# Mutating a minibinder against lipoprotein LpqH

Target, mycobacterial LpqH (possibly a single domain): MVCSTNEGRFSIAVGDMLTGVIVGLEPDASAVHSAGLGTVDGVVLSFTEGAPGNNATATKTGNSYKISGTATGVDNAGQQVSKTFEVDATCP

Starting binder, 66 residues: SRKFFVKIFLSPSGDYVIIYVLYNNEVLEFTFDSDVYKKLKGMTAEEMQDYAEELVEEEIEELEKQ

Structure prediction before any mutation:
């Protein structure tokens, strides 16, 4: 689990290379801007702030973040796929 | 070749791709154009992962030269 600020952008990375998630958000959890879930069932799933069918929210308690929402992708048949996600992380 | 913790972000517009990588305890963001998007969309999940790691490796090698 890594909490990182790079070029003014705050990000949280959790999990491993295959099942992990990287989330871009405000440090105070006021908004979630992006999330990369990787490949789930052959579909690349991501959350993008403002995209149709995409949503995410975060809460911060102390140094702990709980992030949840819905990410989307497109399958091999060209159909939009939606998946919910939840990320829990504690920053140093 | 090196393995990287990467996540691929396919823009909804299809105009760009962002690849996030965890490198030396930082999350780095690399942005690629629609040509990369089109290539990724034609791949299996395994091929996408391999290609993303190749792209990131090139970017990281460039950073390490500085």
């Amino acid at each position: 689990m890594v909490c990182s600020t790079n070029e003014g952008r705050f990000s949280i990375a959790v999990g491993d290379m295959l099942t992990g998630v990287i989330v871009g958000l405000e440090p105070d959890a006021s908004a979630v801007h992006s999330a990369g879930l990787g490949t789930v069932d052959g579909v690349v799933l991501s959350f993008t702030e403002g995209a149709p069918g995409n949503n995410a929210t975060a809460t911060k308690t102390g140094n702990s973040y709980k992030i949840s929402g819905t990410a989307t992708g497109v399958d091999n048949a060209g159909q939009q796929v939606s998946k919910t996600f939840e990320v829990d992380a504690t920053c140093p | 070749s090196r393995k990287f913790f990467v996540k691929i972000f396919l823009s909804p517009s299809g105009d760009y791709v962002i690849i996030y990588v965890l490198y030396n305890n930082e999350v780095l963001e690399f942005t690629f154009d629609s040509d990369v998007y089109k290539k990724l969309k034609g791949m299996t999940a395994e091929e996408m992962q391999d290609y993303a790691e190749e792209l990131v490796e090139e970017e990281i090698e460039e950073l390490e030269k500085q």

The site on LpqH was a face of β-strands, including Ser4, Arg9, Ile22, Ser34, Gly36 and Ser46, bordered by a loop from Gly15 to Gly20. The starting binder met that loop with Phe5 and Lys7, and the strands with residues such as Phe9, Tyr20, Val27 and Glu29. Its second helix brought Ala45 and Met48 against target Thr39 and Val44.

All structures and binding effects here were computed, and none was measured. Each step mutated the parent, meaning the best binder so far.

## Step 1: F5Y/A45E

F5Y/A45E lowered predicted affinity. In the parent, Phe5 lay against the target's Gly15, Asp16, Met17, Gly20 and Ile22, while Ala45 touched target Thr39. The variant added a hydroxyl to the ring and a charge to the helix, but could not be placed reliably on the target, so neither change could be singled out. Both were dropped.

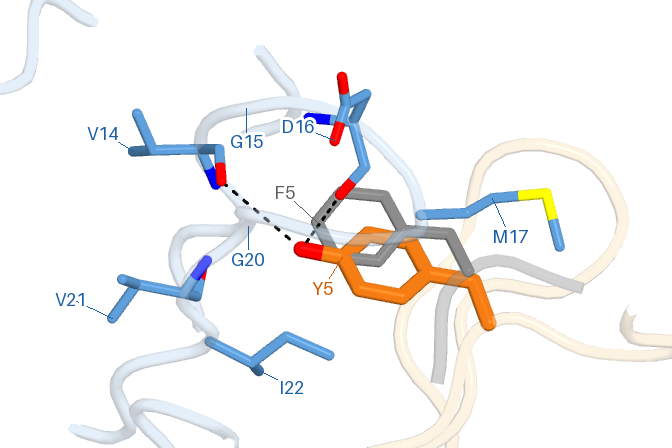
F5Y beside target Gly15, Asp16, Met17, Gly20 and Ile22, with the old side chain gray, the new one orange and target residues blue. These views use one predicted model apiece and draw its polar contacts as dashes; the text follows the consensus of the predictions, so the two can differ.

## Step 2: F9I/A45L

Predicted affinity was lower with F9I/A45L. Binder Phe9 had rested on target Ser34 and Ser46. The pair traded that ring for a branched side chain and added bulk at position 45, near target Thr39. With no trustworthy model of the complex, the cause remained open, and the parent stayed.

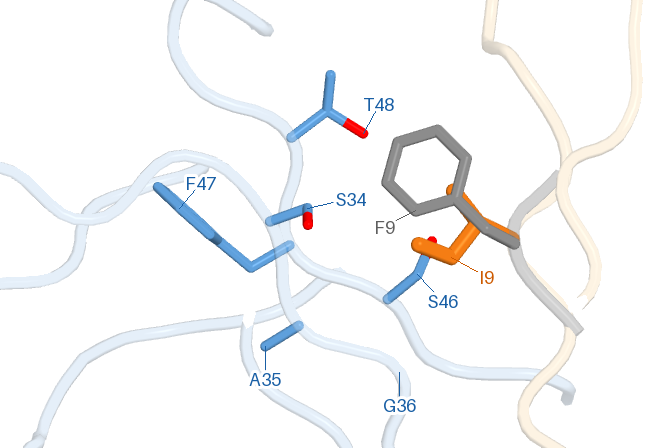
F9I, laid onto the earlier design's pose, near target Ser34, Gly36 and Ser46.

## Step 3: E26Q/Q49M

E26Q/Q49M gave higher predicted affinity and became the parent. Binder Glu26 had grazed target Ser4; the neutral Gln26 grazed Thr5 and Asn6 as well. Position 49 made no lasting target contact as either Gln or Met. Binder Arg2 replaced Lys3 against target Met17, and binder Pro12 left target Thr48. These small shifts did not explain the gain or assign it to either mutation.

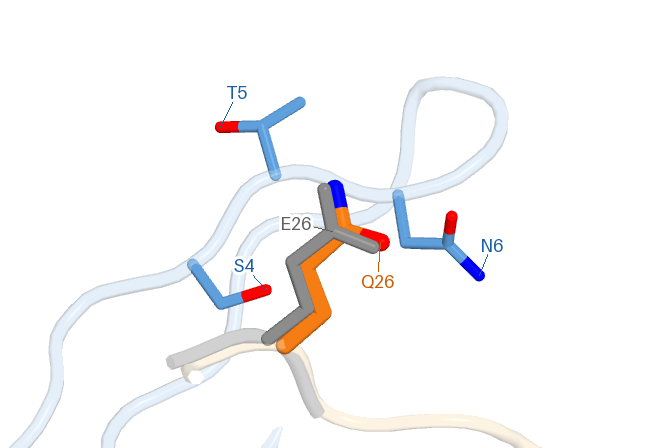
E26Q beside target Ser4, Thr5 and Asn6.

## Step 4: F5W/A45L

With F5W/A45L, predicted affinity was far lower. Binder Phe5 had fitted along the target's loop and Ile22, and Ala45 against target Thr39 and Gly42. Both side chains grew, so crowding was possible, but the modelled placement was too uncertain to show it. The pair was discarded.

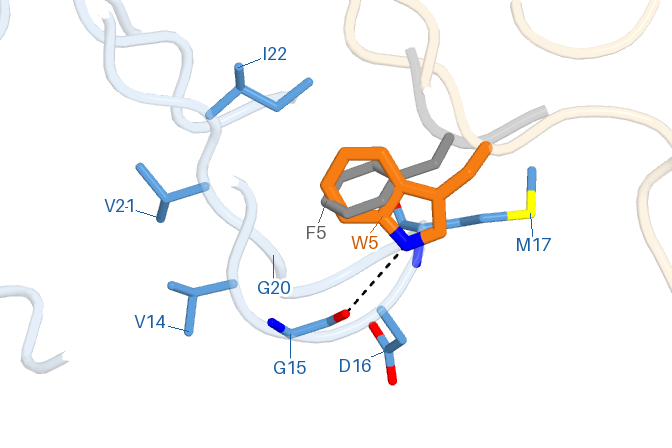
F5W near target Val14, Asp16, Met17 and Ile22.

## Step 5: K7R

K7R alone made predicted affinity far higher and was carried forward. Binder Lys7 had hydrogen-bonded to the backbone of target Gly20. Arg7 kept that bond and added bonds to the backbones of target Met17 and Gly36, while still lying against Ile22, Gly36, Leu37 and Gly38.

Both side chains are positive, so the gain probably came from geometry. Arginine's flat guanidinium group spreads its donors widely and can bridge separated carbonyl oxygens, which glycine-rich surfaces often leave accessible.

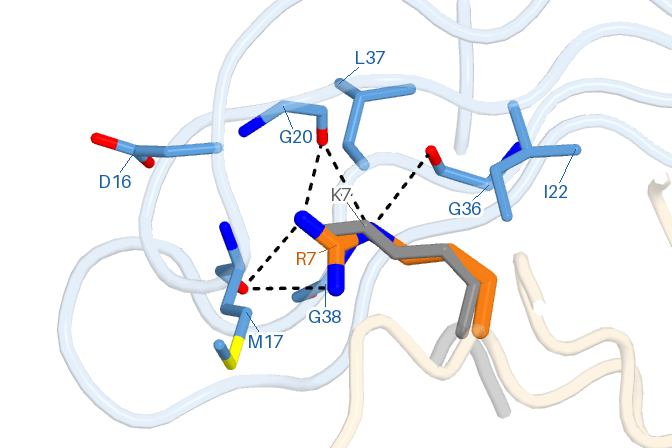
K7R among target Met17, Gly20, Ile22 and Gly36.

## Step 6: R2E/A45N

Predicted affinity dropped sharply with R2E/A45N. Binder Arg2 had touched target Met17, whereas Glu2 touched Leu18. Asn45 kept alanine's contacts with target Gly42 and Val43, and formed hydrogen bonds to Asn76 and the backbones of Val44 and Val74. Binder Val27 lost its packing against target Ser4.

Reversing a charge near the loop carrying target Asp16 may have been costly, though neither mutation was isolated. Despite its new hydrogen bonds, the variant was set aside.

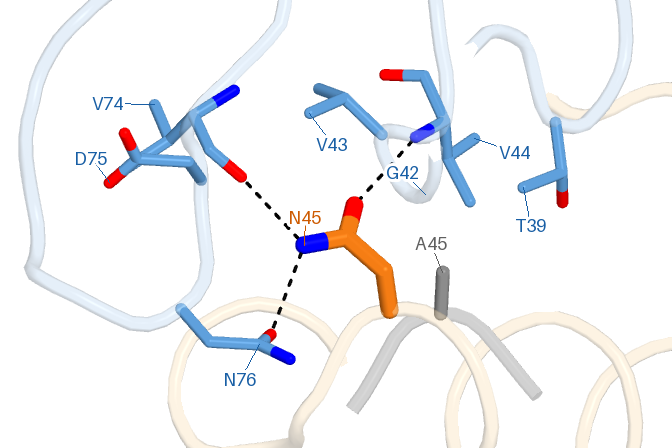
A45N near target Gly42, Val43, Val44, Val74 and Asn76.

## Step 7: F5E

F5E left predicted affinity far lower and was not kept. Binder Phe5 had covered target Asp16, Met17, Gly20 and Ile22, but Glu5 retained only Met17. Binder Val27 also lost packing against target Ser4 and Ile22. The likely explanation was lost surface coverage combined with a negative charge close to target Asp16.

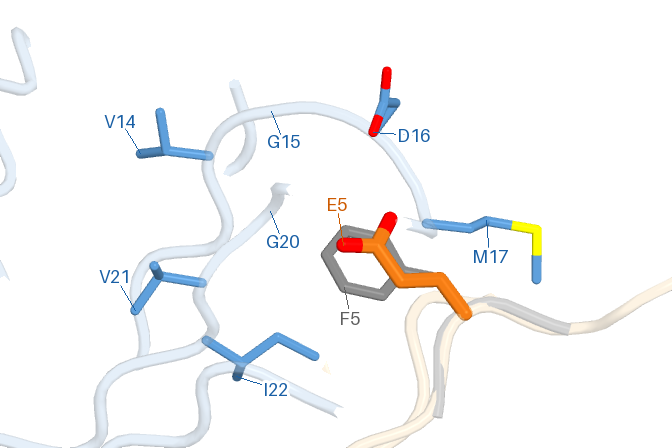
F5E beside target Asp16, Met17, Gly20 and Ile22.

## Step 8: F5R/F9L

F5R/F9L left predicted affinity about the same, so the parent stood. Like phenylalanine, binder Arg5 lay against target Asp16, Met17 and Ile22; it lost Gly20 but hydrogen-bonded to the backbones of Val14, Gly15 and Asp16. Binder Leu9 kept target Ser34, Ala35 and Ser46 and lost Gly36.

Backbone bonds may have compensated for the missing ring at position 5, although opposing effects of the two mutations could also have cancelled.

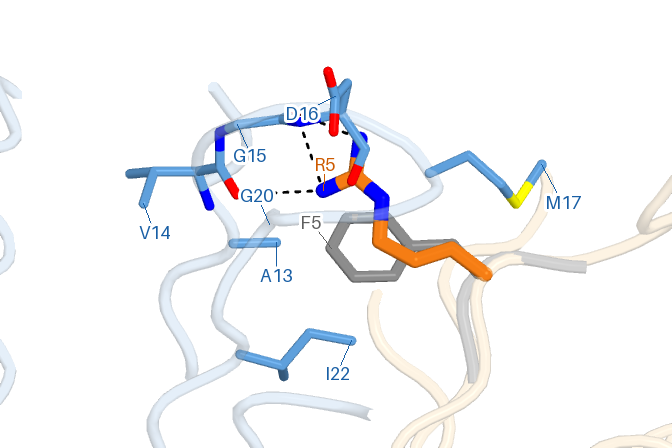
F5R near target Val14, Gly15, Asp16, Met17 and Ile22.

## Step 9: A45E

On its own, A45E gave far lower predicted affinity and was dropped. Binder Ala45 had touched target Gly42 and Val43; Glu45 touched Thr39 and Gly42 and hydrogen-bonded to the Gly42 backbone. Binder Arg7 gained a bond to the backbone of target Asp16, while binder Leu22 and Val27 lost packing against target Ala13 and Ser4, respectively. This mixture did not account for so large a loss.

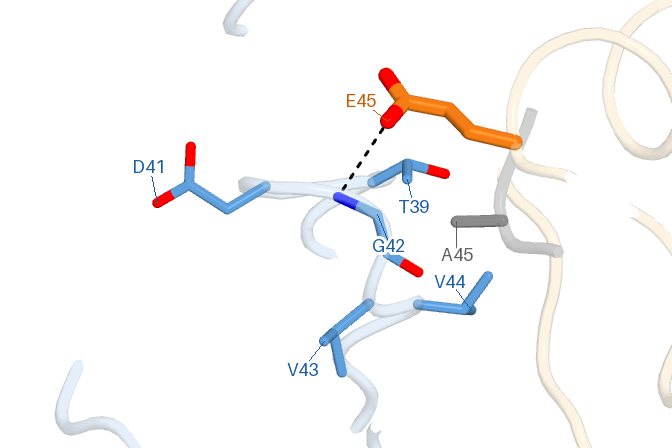
A45E beside target Thr39, Asp41, Gly42 and Val43.

## Step 10: F9I

Predicted affinity was higher with F9I alone, which joined the parent. Ile9 kept phenylalanine's contacts with target Ser34, Ala35 and Ser46, giving up Gly36. The backbone of binder Leu10 now hydrogen-bonded to target Ser46, and binder Arg7 to the backbone of target Asp16.

Isoleucine is compact and favors β-strands, so it may have let the binder's strand settle closer. The result cast suspicion on A45L in step 2, though that parent was different.

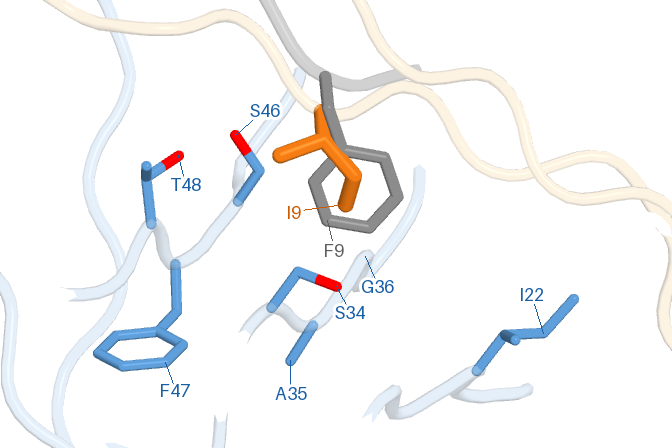
F9I against target Ser34, Ala35, Gly36 and Ser46.

## Step 11: F4Y

F4Y made no clear difference to predicted affinity. Either ring only brushed target Met17, so the hydroxyl apparently had little to engage. Binder Ala45 lost contact with target Thr39 and Gly42 at no evident cost. The parent kept Phe4.

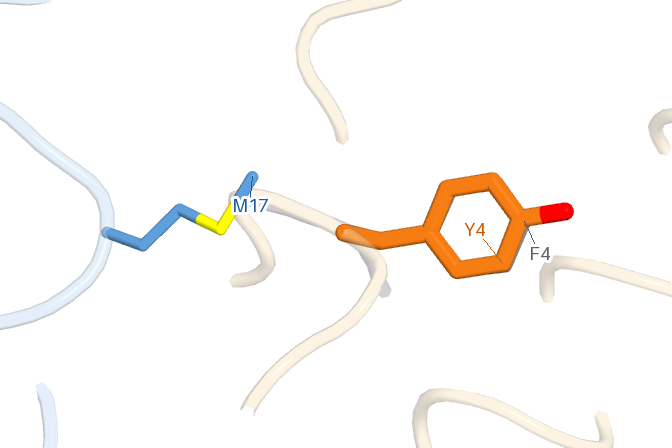
F4Y near target Met17.

## Step 12: Y20A

Predicted affinity held steady with Y20A. Binder Ala20 still touched target Ile22 but lacked tyrosine's hydrogen bond to target Ser34. Elsewhere, binder Leu10 gained a backbone bond to target Thr48, and binder Ile8 reached target Val44. The tyrosine's bond was probably either minor or offset by these adjustments. Tyr20 stayed.

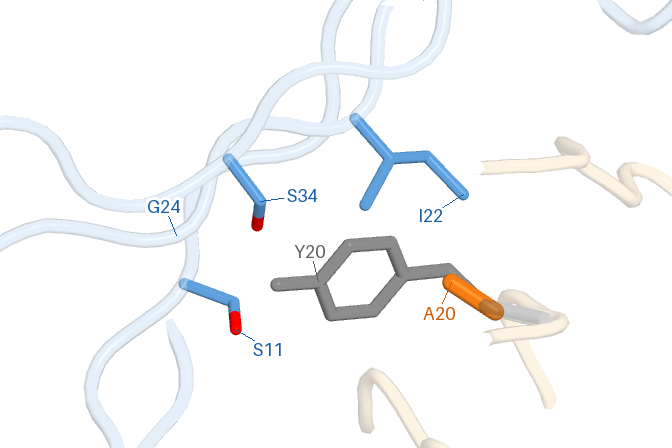
Y20A near target Ile22 and Ser34.

## Step 13: F5W/I9E

F5W/I9E produced lower predicted affinity and was discarded. Binder Trp5 kept phenylalanine's contacts and extended to target Ala13 and Val14. Glu9 kept target Ser46 and hydrogen-bonded to Thr48, but left Ser34 and Ala35. The bonds from binder Leu10 to target Ser46 and binder Arg7 to target Asp16, both gained in step 10, disappeared. Either a bulkier ring or a charge on the strand could have disturbed the fit.

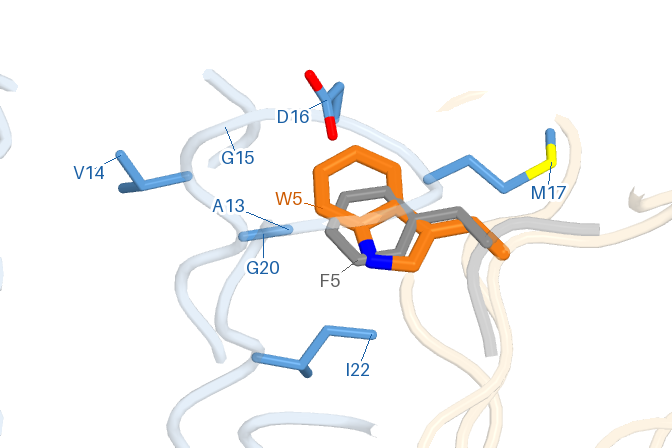
F5W beside target Ala13, Val14, Asp16, Met17 and Ile22.

## Step 14: A45E

On the parent carrying Ile9, A45E left predicted affinity essentially unchanged and was not adopted. Binder Ala45 had touched target Thr39, Gly42 and Val43; Glu45 touched only Thr39. The contrast with step 9 suggested that this mutation's cost depended on the rest of the binder, though the contacts did not show why.

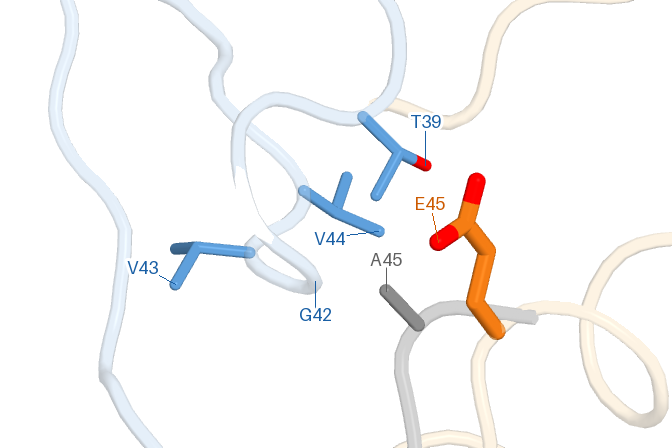
A45E near target Thr39, Gly42 and Val43.

## Step 15: L22I/L28M

Predicted affinity was much the same with L22I/L28M. Binder position 22 moved from target Val2 to target Ala13 and Ile22, apparently an even exchange of nonpolar contacts. Binder Met28, like Leu28, only grazed target Asn6. Neither mutation was kept.

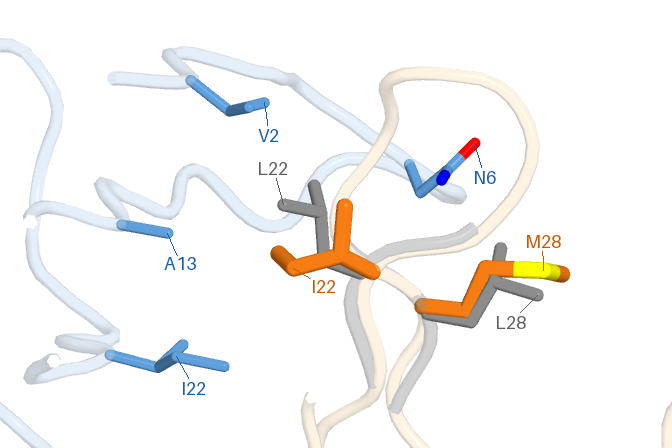
L22I/L28M near target Val2, Asn6, Ala13 and Ile22.

## Step 16: K65R

K65R had no appreciable effect on predicted affinity. At the end of the binder's second helix, neither side chain made lasting contact with the target, and the charge was conserved. The parent retained Lys65.

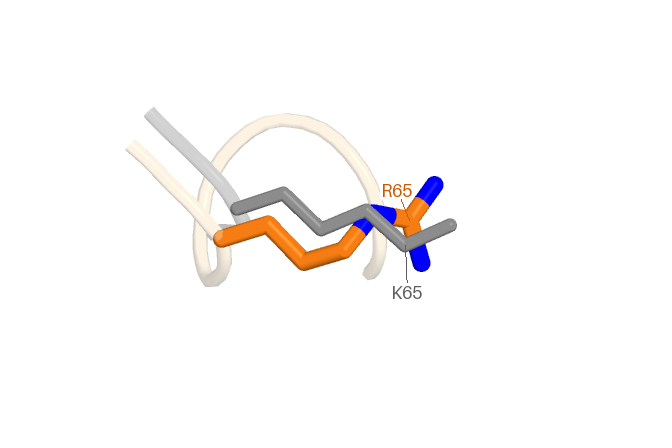
K65R, with no target residue close enough to be drawn.

## Step 17: L22V

With L22V, predicted affinity stayed level. Binder Leu22 had rested on target Val2, whereas the shorter valine only brushed target Val2, Ala13 and Ile22. Binder Val27 picked up target Val2 and a backbone bond to target Asn6, perhaps compensating. Leu22 remained.

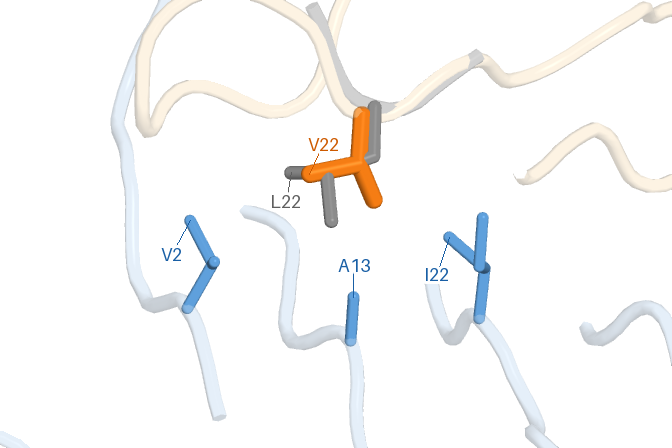
L22V near target Val2, Ala13 and Ile22.

## Step 18: L28R

L28R brought no real change in predicted affinity and was not taken up. Binder Arg28 lay more fully against target Asn6 than leucine had, and binder Val27 gained a backbone bond to that residue. These peripheral contacts seemed to add little.

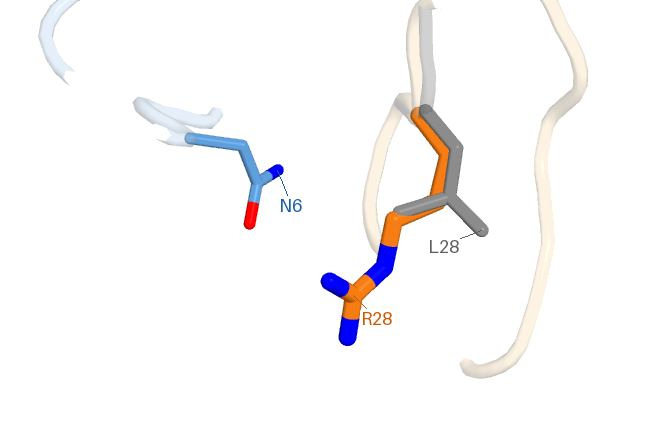
L28R beside target Asn6.

## The resulting binder

The best design came from step 10 and carried K7R/F9I/E26Q/Q49M. Its modelled interface was confident, and its predicted affinity far higher than at the start.

Final sequence: SRKFFVRIILSPSGDYVIIYVLYNNQVLEFTFDSDVYKKLKGMTAEEMMDYAEELVEEEIEELEKQ

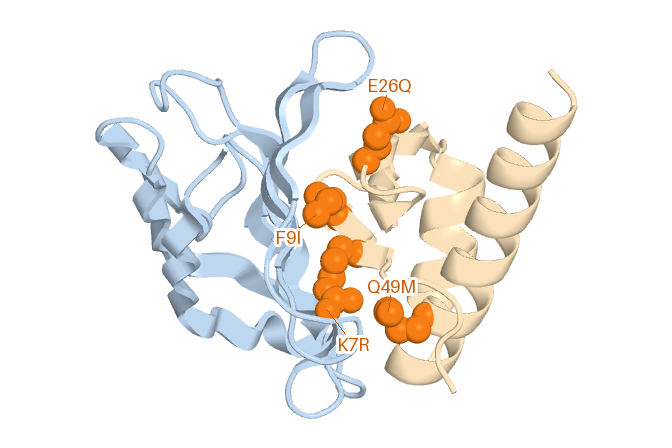
The final complex, with the target pale blue, the binder pale orange and side chains that differ from the start as orange spheres.

## What this target wants from a binder

The predictions favored a binder that engaged the target's loop and lay close along its strands. Binder position 7 was best served by arginine, hydrogen-bonding to the backbones of target Asp16, Met17 and Gly20. Position 5 suited phenylalanine, covering the same loop and target Ile22; arginine was tolerated there alongside F9L. Position 9 favored compact, nonpolar isoleucine against target Ser34, Ala35 and Ser46.

Binder Val27's backbone bond to target Ser4, Glu29's salt bridge with target Arg9, and Met48's contact with target Val44 supported the modelled interface, but those positions were never varied. Gln26 and Met49 helped as a pair. Binder positions 4, 20, 22, 28 and 65 tolerated the replacements tried.

The predictions argued against glutamate at binder position 5 and, less firmly, against tyrosine or tryptophan there and glutamate at 2 or 9, all tested only in pairs. Alanine remained the safest choice at 45, where no variant with a larger residue raised predicted affinity.